How can an antibody grip a surface where hydrophobic side chains on β-strands lie among lysines and beside an acidic loop? That is the problem posed by this site on Ig-like protein group 2 from Mucilaginibacter yixingensis.

Target sequence: MKVKRIYGILFLILMIGAFSCQKADLQSVLQSISFNDQTLNLKVGDTQTLKPVFTPDSFSTLPVVWSTGDESVVTVSQTGIIYATSPGTTWVSVKDKNSATKGKLVIVVTN

Starting antibody Fv: VH: QVQLQESGPGLVKPSETLSLTCSISGVSIDDGGRSWIRQSPGKGLEWIGYIINQEYIDYNPSLKSRLTISVDTSKNQFSLKITSVTAADTAVYYCASQEDGTNNAFVYWGQGTPVTVSS VL: EIVLTQSPATLSVSPGGRASLSCRASQSVGGSLSWYQQKPGQAPRLVIYGASRRATDISPRFSGSRSGTDFNLTISRMQSGDFAVYFCQQTSLFPYTFGQGTKLEIK

This is the structural model for those sequences.
């Protein structure tokens, strides 16, 4: 009777330990970068600081790389500040520096 | 290596629907922008429309009422439908991709697929 | 829509020579103009984007320039692989448009 209860406790501890490790691994991995809006409408000369959403949000201070589909329409700084330079439609991307995880926001610039 | 490949019927009857698919490898369909372009004998290159993500779609106004562009992310594919086709829709159809930092230029192209609209 | 007018329609150049192709936009496109090379039976290939930036693996013999709404593609020391049709394209305003092409042929 004591031996069966000891094995039951060890099995429970192993199952709890495995579940905790699996949960911690999911929390320690960047899952997505996104924006609350899908499209941002700007006028030429507008500037704005973009605020991407990281999942989980513990990654919000990760080093990222910002890029634009067309810098002659909209430029982006490495801190996420955009400037609308001329009319057109393009996007701004934010990518985790060390993975393929990337978020994108469509930018429409009008006069 | 990013690669695009068009597929679909090469012959379509007038008034029917032209339906094409572009398969993408080497990059996620959600990266950059994706376009359809056609090239007809004597008319040159014509942009049909594009999709950015699954969300933003824009069509050439001259074709807009007959066009549908859609995405299947699970297959990494995007598709073109043109309804009520006529002989004017006979062309070689290309899919192409636009990448970050290239001024919306079409960086990668499929090989092209000829489509003839004929009785 | 923005009309791109290419000239000349055909340009004959000897191997080793220099070619200059013109594209004029009907209104401002900023720097959102690209050039494509197309050989018979092939898809277009990006050569220049952003008016003056070479695409990946494009020889420095190719250069692009802009003066207002006038754009030029220049190819120095012409090689056999450079004889093709060249198209300009604007991606500034919807709908995107292409020029009608310049055929670059051996003299």
């Amino acid at each position: 009777m004591k031996v069966k209860r000891i094995y039951g406790i060890l099995f429970l501890i192993l199952m709890i330990g495995a579940f905790s490790c699996q949960k911690a691994d999911l929390q320690s991995v960047l899952q997505s970068i996104s924006f609350n809006d899908q499209t941002l409408n700007l006028k030429v000369g507008d500037t704005q600081t973009l605020k991407p959403v990281f999942t989980p949000d513990s990654f919000s201070t990760l080093p990222v790389v910002w890029s634009t589909g067309d810098e002659s329409v909209v430029t982006v700084s490495q801190t996420g500040i955009i400037y609308a330079t001329s009319p057109g439609t393009t996007w701004v991307s934010v990518k985790d520096k060390n993975s393929a995880t990337k978020g994108k926001l469509v930018i429409v610039v009008t006069n | 290596q990013v690669q695009l490949q068009e597929s679909g019927p090469g012959l379509v009857k007038p008034s029917e629907t032209l339906s094409l698919t572009c398969s993408i490898s080497g990059v996620s369909i959600d990266d950059g922008g994706r376009s359809w372009i056609r090239q007809s004998p004597g008319k040159g290159l014509e942009w049909i429309g594009y999709i950015i993500n699954q969300e933003y779609i824009d069509y050439n106004p001259s074709l807009k009422s007959r066009l549908t562009i859609s995405v299947d992310t699970s297959k990494n594919q995007f598709s073109l439908k043109i309804t009520s086709v006529t002989a004017a829709d006979t062309a070689v159809y290309y899919c192409a991709s636009q990448e970050d930092g290239t001024n919306n230029a079409f960086v990668y192209w499929g090989q092209g697929t000829p489509v003839t609209v004929s009785s | 829509e923005i009309v791109l007018t290419q000239s000349p329609a055909t340009l004959s150049v000897s191997p080793g020579g220099r070619a200059s192709l013109s594209c004029r936009a009907s209104q401002s496109v900023g720097g959102s103009l690209s050039w494509y090379q197309q050989k018979p039976g092939q898809a277009p290939r990006l050569v220049i984007y952003g008016a003056s930036r070479r695409a990946t693996d494009i020889s420095p013999r190719f250069s692009g320039s802009r003066s207002g709404t006038d754009f030029n593609l220049t190819i120095s020391r012409m090689q056999s692989g450079d004889f093709a049709v060249y198209f300009c394209q604007q991606t500034s305003l919807f709908p995107y448009t292409f020029g009608q092409g310049t055929k670059l042929e051996i003299k």

All structures here are models, and all binding effects are computed from them rather than measured. H: and L: mark the antibody's heavy and light chains, each numbered sequentially; unprefixed residues are the target's. Each candidate is compared with the parent, the best design so far.

## Candidate 1

H:Y56 packs against T89, V106 and V108, while L:G31 has no steady contact. What follows from Y to F at position H:56 and G to Y at position L:31?

Prediction: Binding is predicted to weaken sharply, and no reliable pose emerges. Phenylalanine keeps the ring, so new bulk at L:31 is the likelier cause.

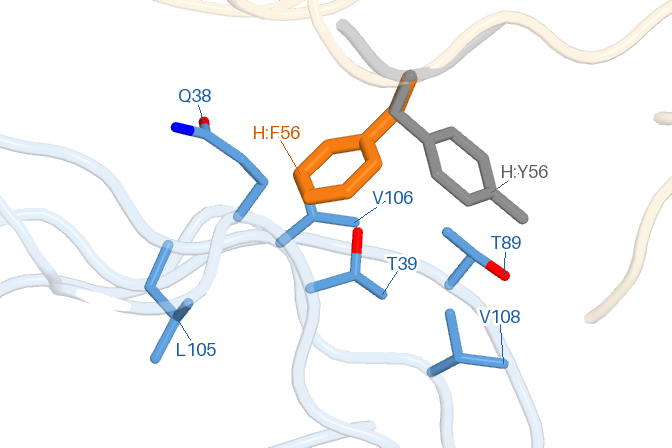
H:Y56F overlaid on the parent's pose near T89, V106 and V108, with the old side chain gray, the new orange and target residues blue. The close-ups each come from a single predicted structure, whose polar contacts are dashed; the discussion ignores those that don't recur across predictions.

## Candidate 2

H:E55 rests against Q38, and L:G30 lacks a steady partner. What do E to D at position H:55 and G to S at position L:30 do?

Prediction: They are predicted to boost binding, making this the parent. H:D55 only grazes Q38, but L:S30 hydrogen-bonds to S86, a possible source of the gain.

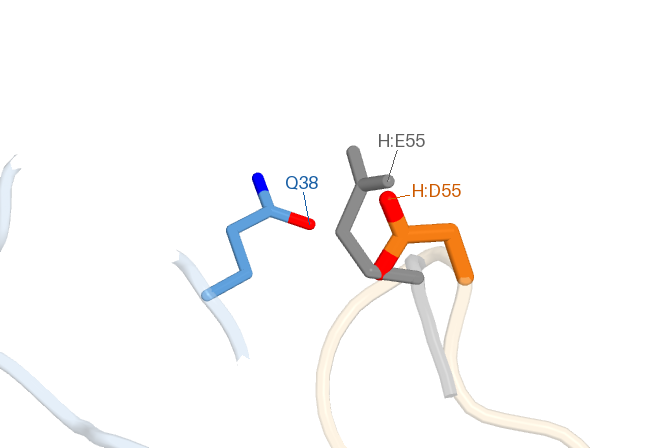
H:E55D beside Q38.

## Candidate 3

H:Y56 covers T89 and V106; L:G31 brushes S72. How do Y to D at position H:56 and G to L at position L:31 fare?

Prediction: This is expected to be a much weaker binder, with no dependable pose. Aspartate probably suits the hydrophobic patch poorly, and leucine may crowd L:31.

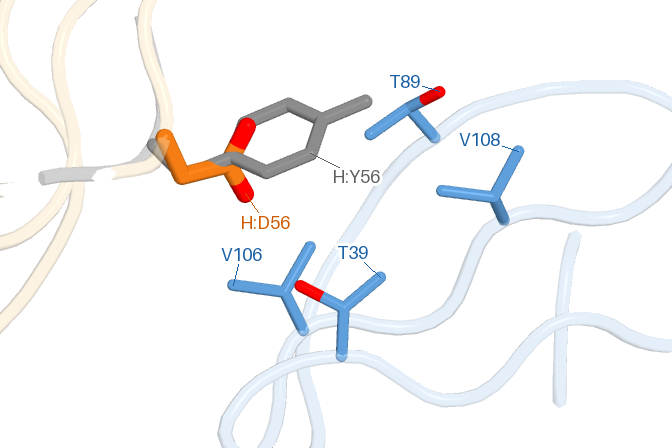
H:Y56D overlaid on the parent's pose near T89, V106 and V108.

## Candidate 4

H:D55 grazes Q38, and H:Y56 lies on T89 and V106. What about D to Y at position H:55 and Y to F at position H:56?

Prediction: Predicted binding is about unchanged. H:Y55 packs against Q38 and H:F56 adds T39 and V108, while the L:S30 bond to S86 disappears. The H:56 hydroxyl seems dispensable, pointing to L:31 in candidate 1.

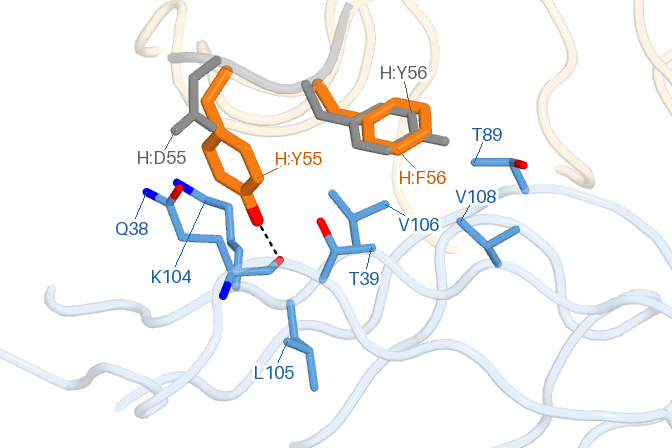
H:D55Y and H:Y56F with Q38, T39, T89, V106 and V108.

## Candidate 5

H:D55 and L:T91 lightly touch Q38 and D70, respectively. Do D to E at position H:55 and T to H at position L:91 matter?

Prediction: Binding is expected to stay similar. H:E55 packs against Q38, L:H91 only skims D70, and the S86 bond is again lost. Both edited positions appear peripheral.

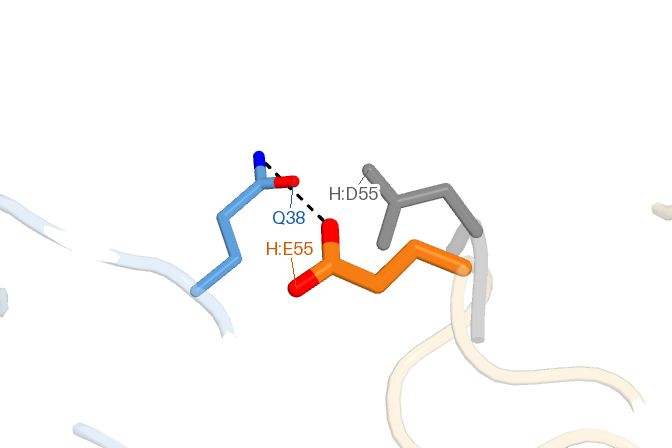
H:D55E beside Q38.

## Candidate 6

The H:D30 backbone hydrogen-bonds to K104, and H:D31 forms a salt bridge with K102. What comes of D to F at position H:30 and D to Q at position H:31?

Prediction: The pair is predicted to diminish binding. H:F30 keeps the backbone bond, but H:Q31 merely packs against K102. Removing negative charge near these lysines probably explains the loss.

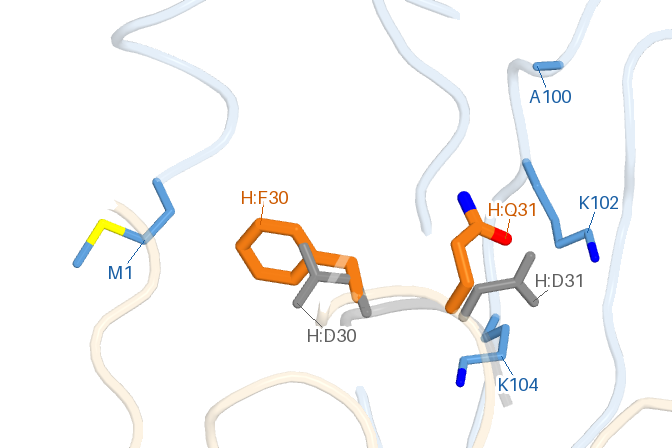
H:D30F and H:D31Q near K102 and K104.

## Candidate 7

H:I52 packs against W91 and V106. H:G101 and H:N103 pair backbones with T68 and G69, respectively, and H:N103 also hydrogen-bonds to D70. What happens with I to V at position H:52, G to R at position H:101 and N to D at position H:103?

Prediction: Binding is predicted to weaken greatly, leaving no trustworthy pose. Aspartate cannot donate asparagine's side-chain hydrogen bond and may repel D70, though the other edits could contribute.

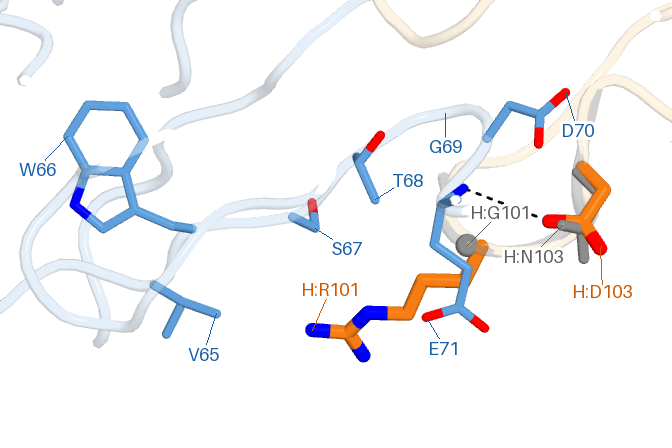
H:G101R and H:N103D beside T68, G69 and D70.

## Candidate 8

H:G101 bonds to T68, H:N103 bonds to G69 and D70, and L:Y96 grazes T89. How do G to R at position H:101, N to D at position H:103 and Y to I at position L:96 compare?

Prediction: A far weaker binder is expected, again without a reliable pose. The edits shared with candidate 7 are the likely cause, but their effects cannot be separated.

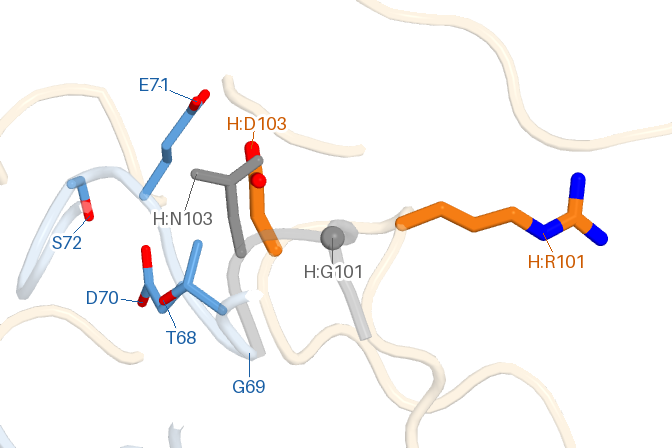
H:G101R and H:N103D along the target stretch from T68 to S72.

## Candidate 9

H:G32 bonds to K104 through its backbone, H:N53 packs against K104, and L:S92 brushes P87 and G88. What results from G to L at position H:32, N to F at position H:53 and S to V at position L:92?

Prediction: Predicted binding holds roughly level. H:L32 loses steady contact, H:F53 adds V106, and L:V92 also skims V73 and T89. Extra packing may offset the lost bond.

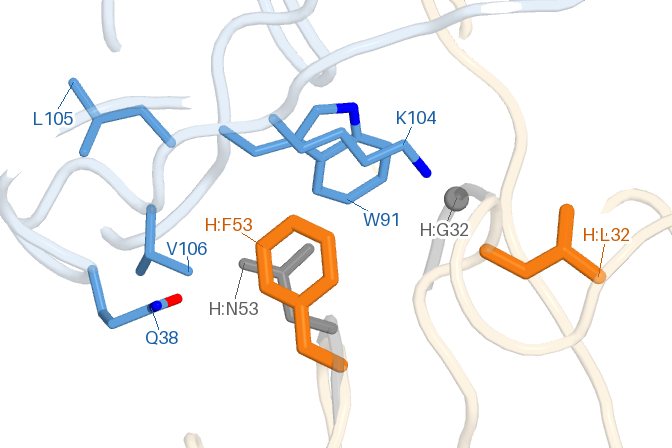
H:G32L and H:N53F near W91, K104 and V106.

## Candidate 10

H:G101 pairs backbones with T68, and L:R53 forms a salt bridge with E71. What is the effect of G to N at position H:101 and R to K at position L:53?

Prediction: This is expected to be a stronger binder and becomes the parent. Both interactions persist, H:T102 gains a backbone bond with G69, and H:Y56 reaches T39, while H:N53 leaves K104. Asparagine may steady the loop, though neither edit is tested alone.

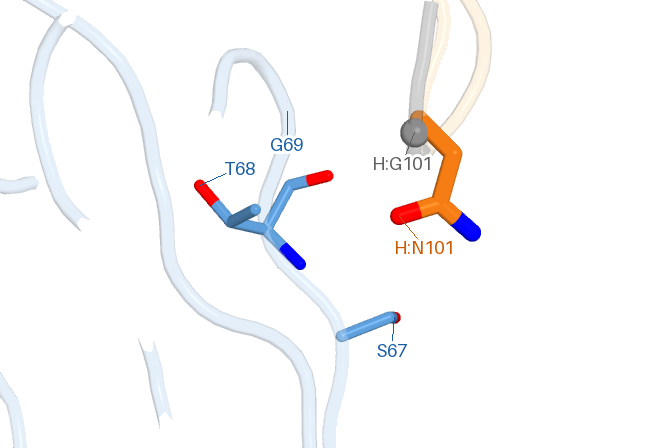
H:G101N beside S67, T68 and G69.

## Candidate 11

L:S32 hydrogen-bonds to D70, and L:L93 rests on P87. Where do S to L at position L:32 and L to V at position L:93 lead?

Prediction: They are predicted to diminish binding severely, and the pose becomes uncertain. Leucine probably crowds D70 without offering a hydrogen bond, and the shorter valine may miss P87.

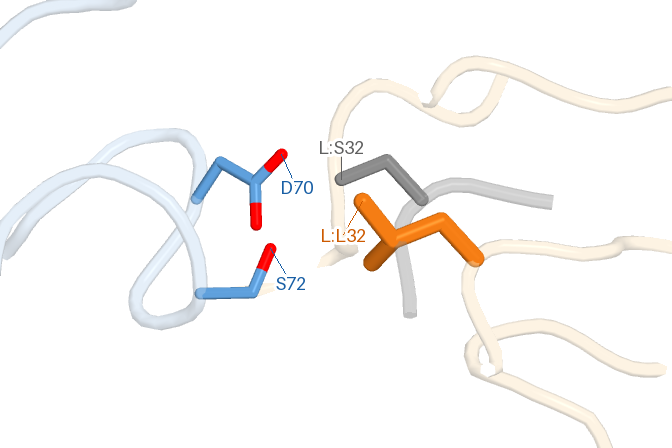
L:S32L beside D70 and S72.

## Candidate 12

L:S30 hydrogen-bonds to S86, and L:S32 to D70. What changes with S to Y at position L:30 and S to H at position L:32?

Prediction: Binding is predicted to weaken. L:Y30 packs against S86 and P87. L:H32 bonds to D70, S72, S86 and the P87 backbone, and H:I52 gains a backbone bond to K104, but L:L93 loses P87. The richer contacts do not explain the decline; the rings may displace L:L93.

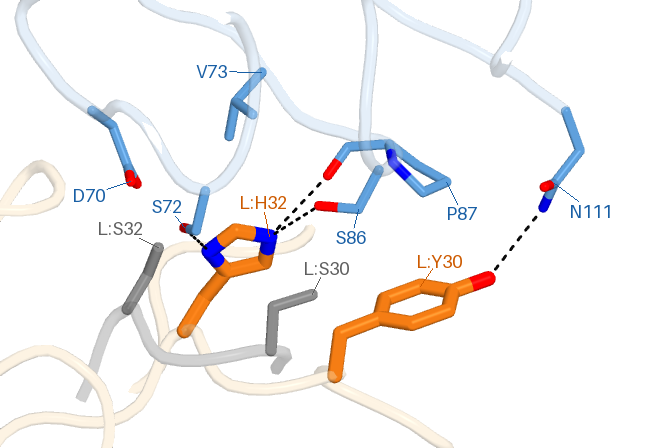
L:S30Y and L:S32H near D70, S72, S86 and P87.

## Candidate 13

H:Q54 has no steady contact, H:Y56 covers T39, T89, V106 and V108, and H:N103 bonds to G69, D70 and S72. What follows from Q to R at position H:54, Y to E at position H:56 and N to S at position H:103?

Prediction: Expect a much weaker binder, with no dependable pose. Losing both the aromatic ring and the amide is a plausible cause, echoing candidates 3, 7 and 8.

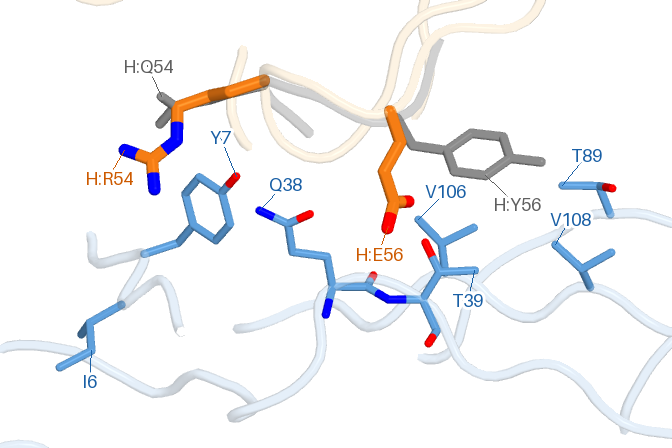
H:Q54R and H:Y56E overlaid on the parent's pose near T39, T89, V106 and V108.

## Candidate 14

H:R34 and H:I57 lack steady contacts. H:D100 hydrogen-bonds to S67, W91 and S93 and forms a salt bridge with K102. How do R to Q at position H:34, I to T at position H:57 and D to E at position H:100 fare?

Prediction: Together they are predicted to strengthen binding, giving a new parent. H:E100 keeps its S67, S93 and K102 interactions and now packs against W91 instead of bonding to it. The longer acid may fit better, though H:Q34 and H:T57, still without steady contacts, could help indirectly.

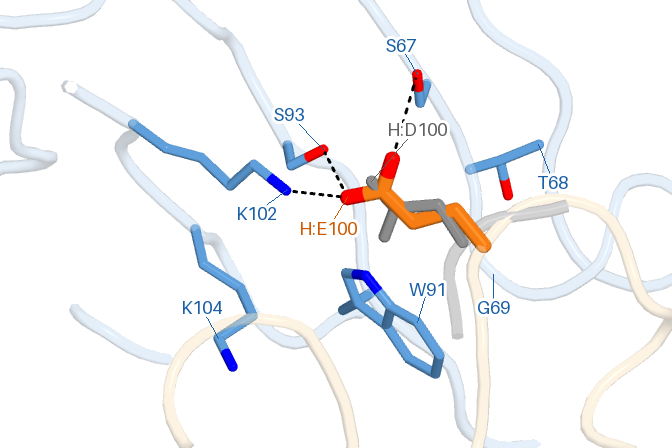
H:D100E among S67, W91, S93 and K102.

## Candidate 15

H:N101 pairs backbones with T68, and L:F94 packs against T89. What do N to F at position H:101 and F to A at position L:94 do?

Prediction: They are predicted to diminish binding. H:F101 keeps the backbone bond and packs against S67, T68 and E71, while H:N53 gains a bond to the K104 backbone and H:E100 touches T68. L:A94 loses T89, which may outweigh these gains.

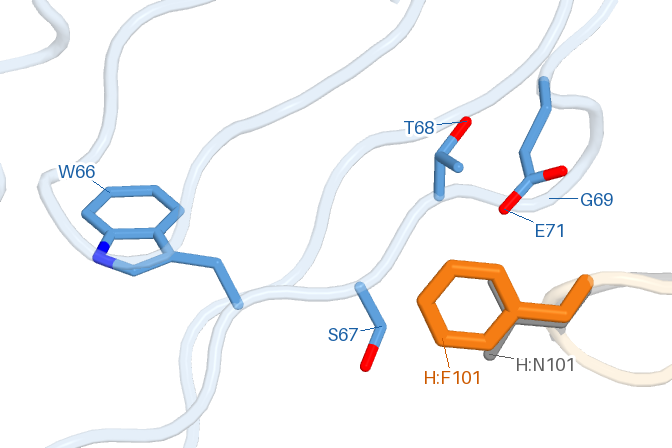
H:N101F beside S67, T68 and E71.

## What the target wants

Candidate 14, which carries forward the edits of candidates 2 and 10, is the best design and is expected to be a much stronger binder than the start.

Final sequence: VH: QVQLQESGPGLVKPSETLSLTCSISGVSIDDGGQSWIRQSPGKGLEWIGYIINQDYTDYNPSLKSRLTISVDTSKNQFSLKITSVTAADTAVYYCASQEENTNNAFVYWGQGTPVTVSS VL: EIVLTQSPATLSVSPGGRASLSCRASQSVSGSLSWYQQKPGQAPRLVIYGASKRATDISPRFSGSRSGTDFNLTISRMQSGDFAVYFCQQTSLFPYTFGQGTKLEIK

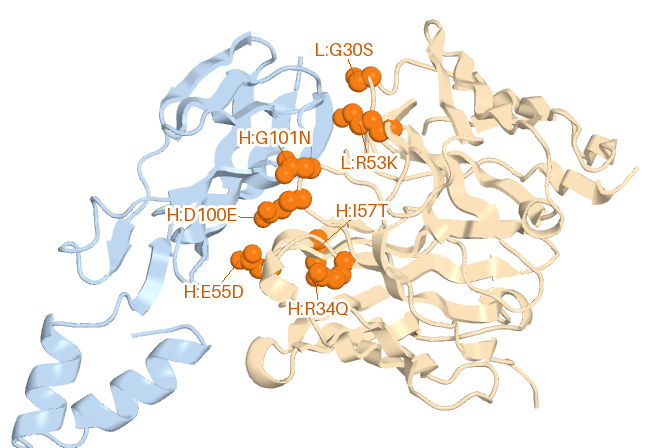
The final complex, with the target pale blue, the binder pale orange and side chains that differ from the start as orange spheres.

On the strands, the predictions favor an aromatic ring at H:56 over T89, V106 and V108, supported by hydrophobic H:I52 on W91, L:L93 on P87 and L:F94 on T89. They favor acids facing K102: aspartate at H:31 and glutamate at H:100.

Along the acidic loop, they favor asparagines at H:101, H:103 and H:104, whose backbones pair with T68 or G69, and a positive charge at L:53 facing E71. Small hydrogen-bonding serines suit L:32, beside D70, and L:30, beside S86. H:55 appears tolerant.

Though every edit is tested alongside others, the predictions argue against acids at H:56 or H:103, bulk at L:31 or L:32, and stripping the charge from H:31 or the ring from L:94. Extra contacts alone do not ensure stronger predicted binding.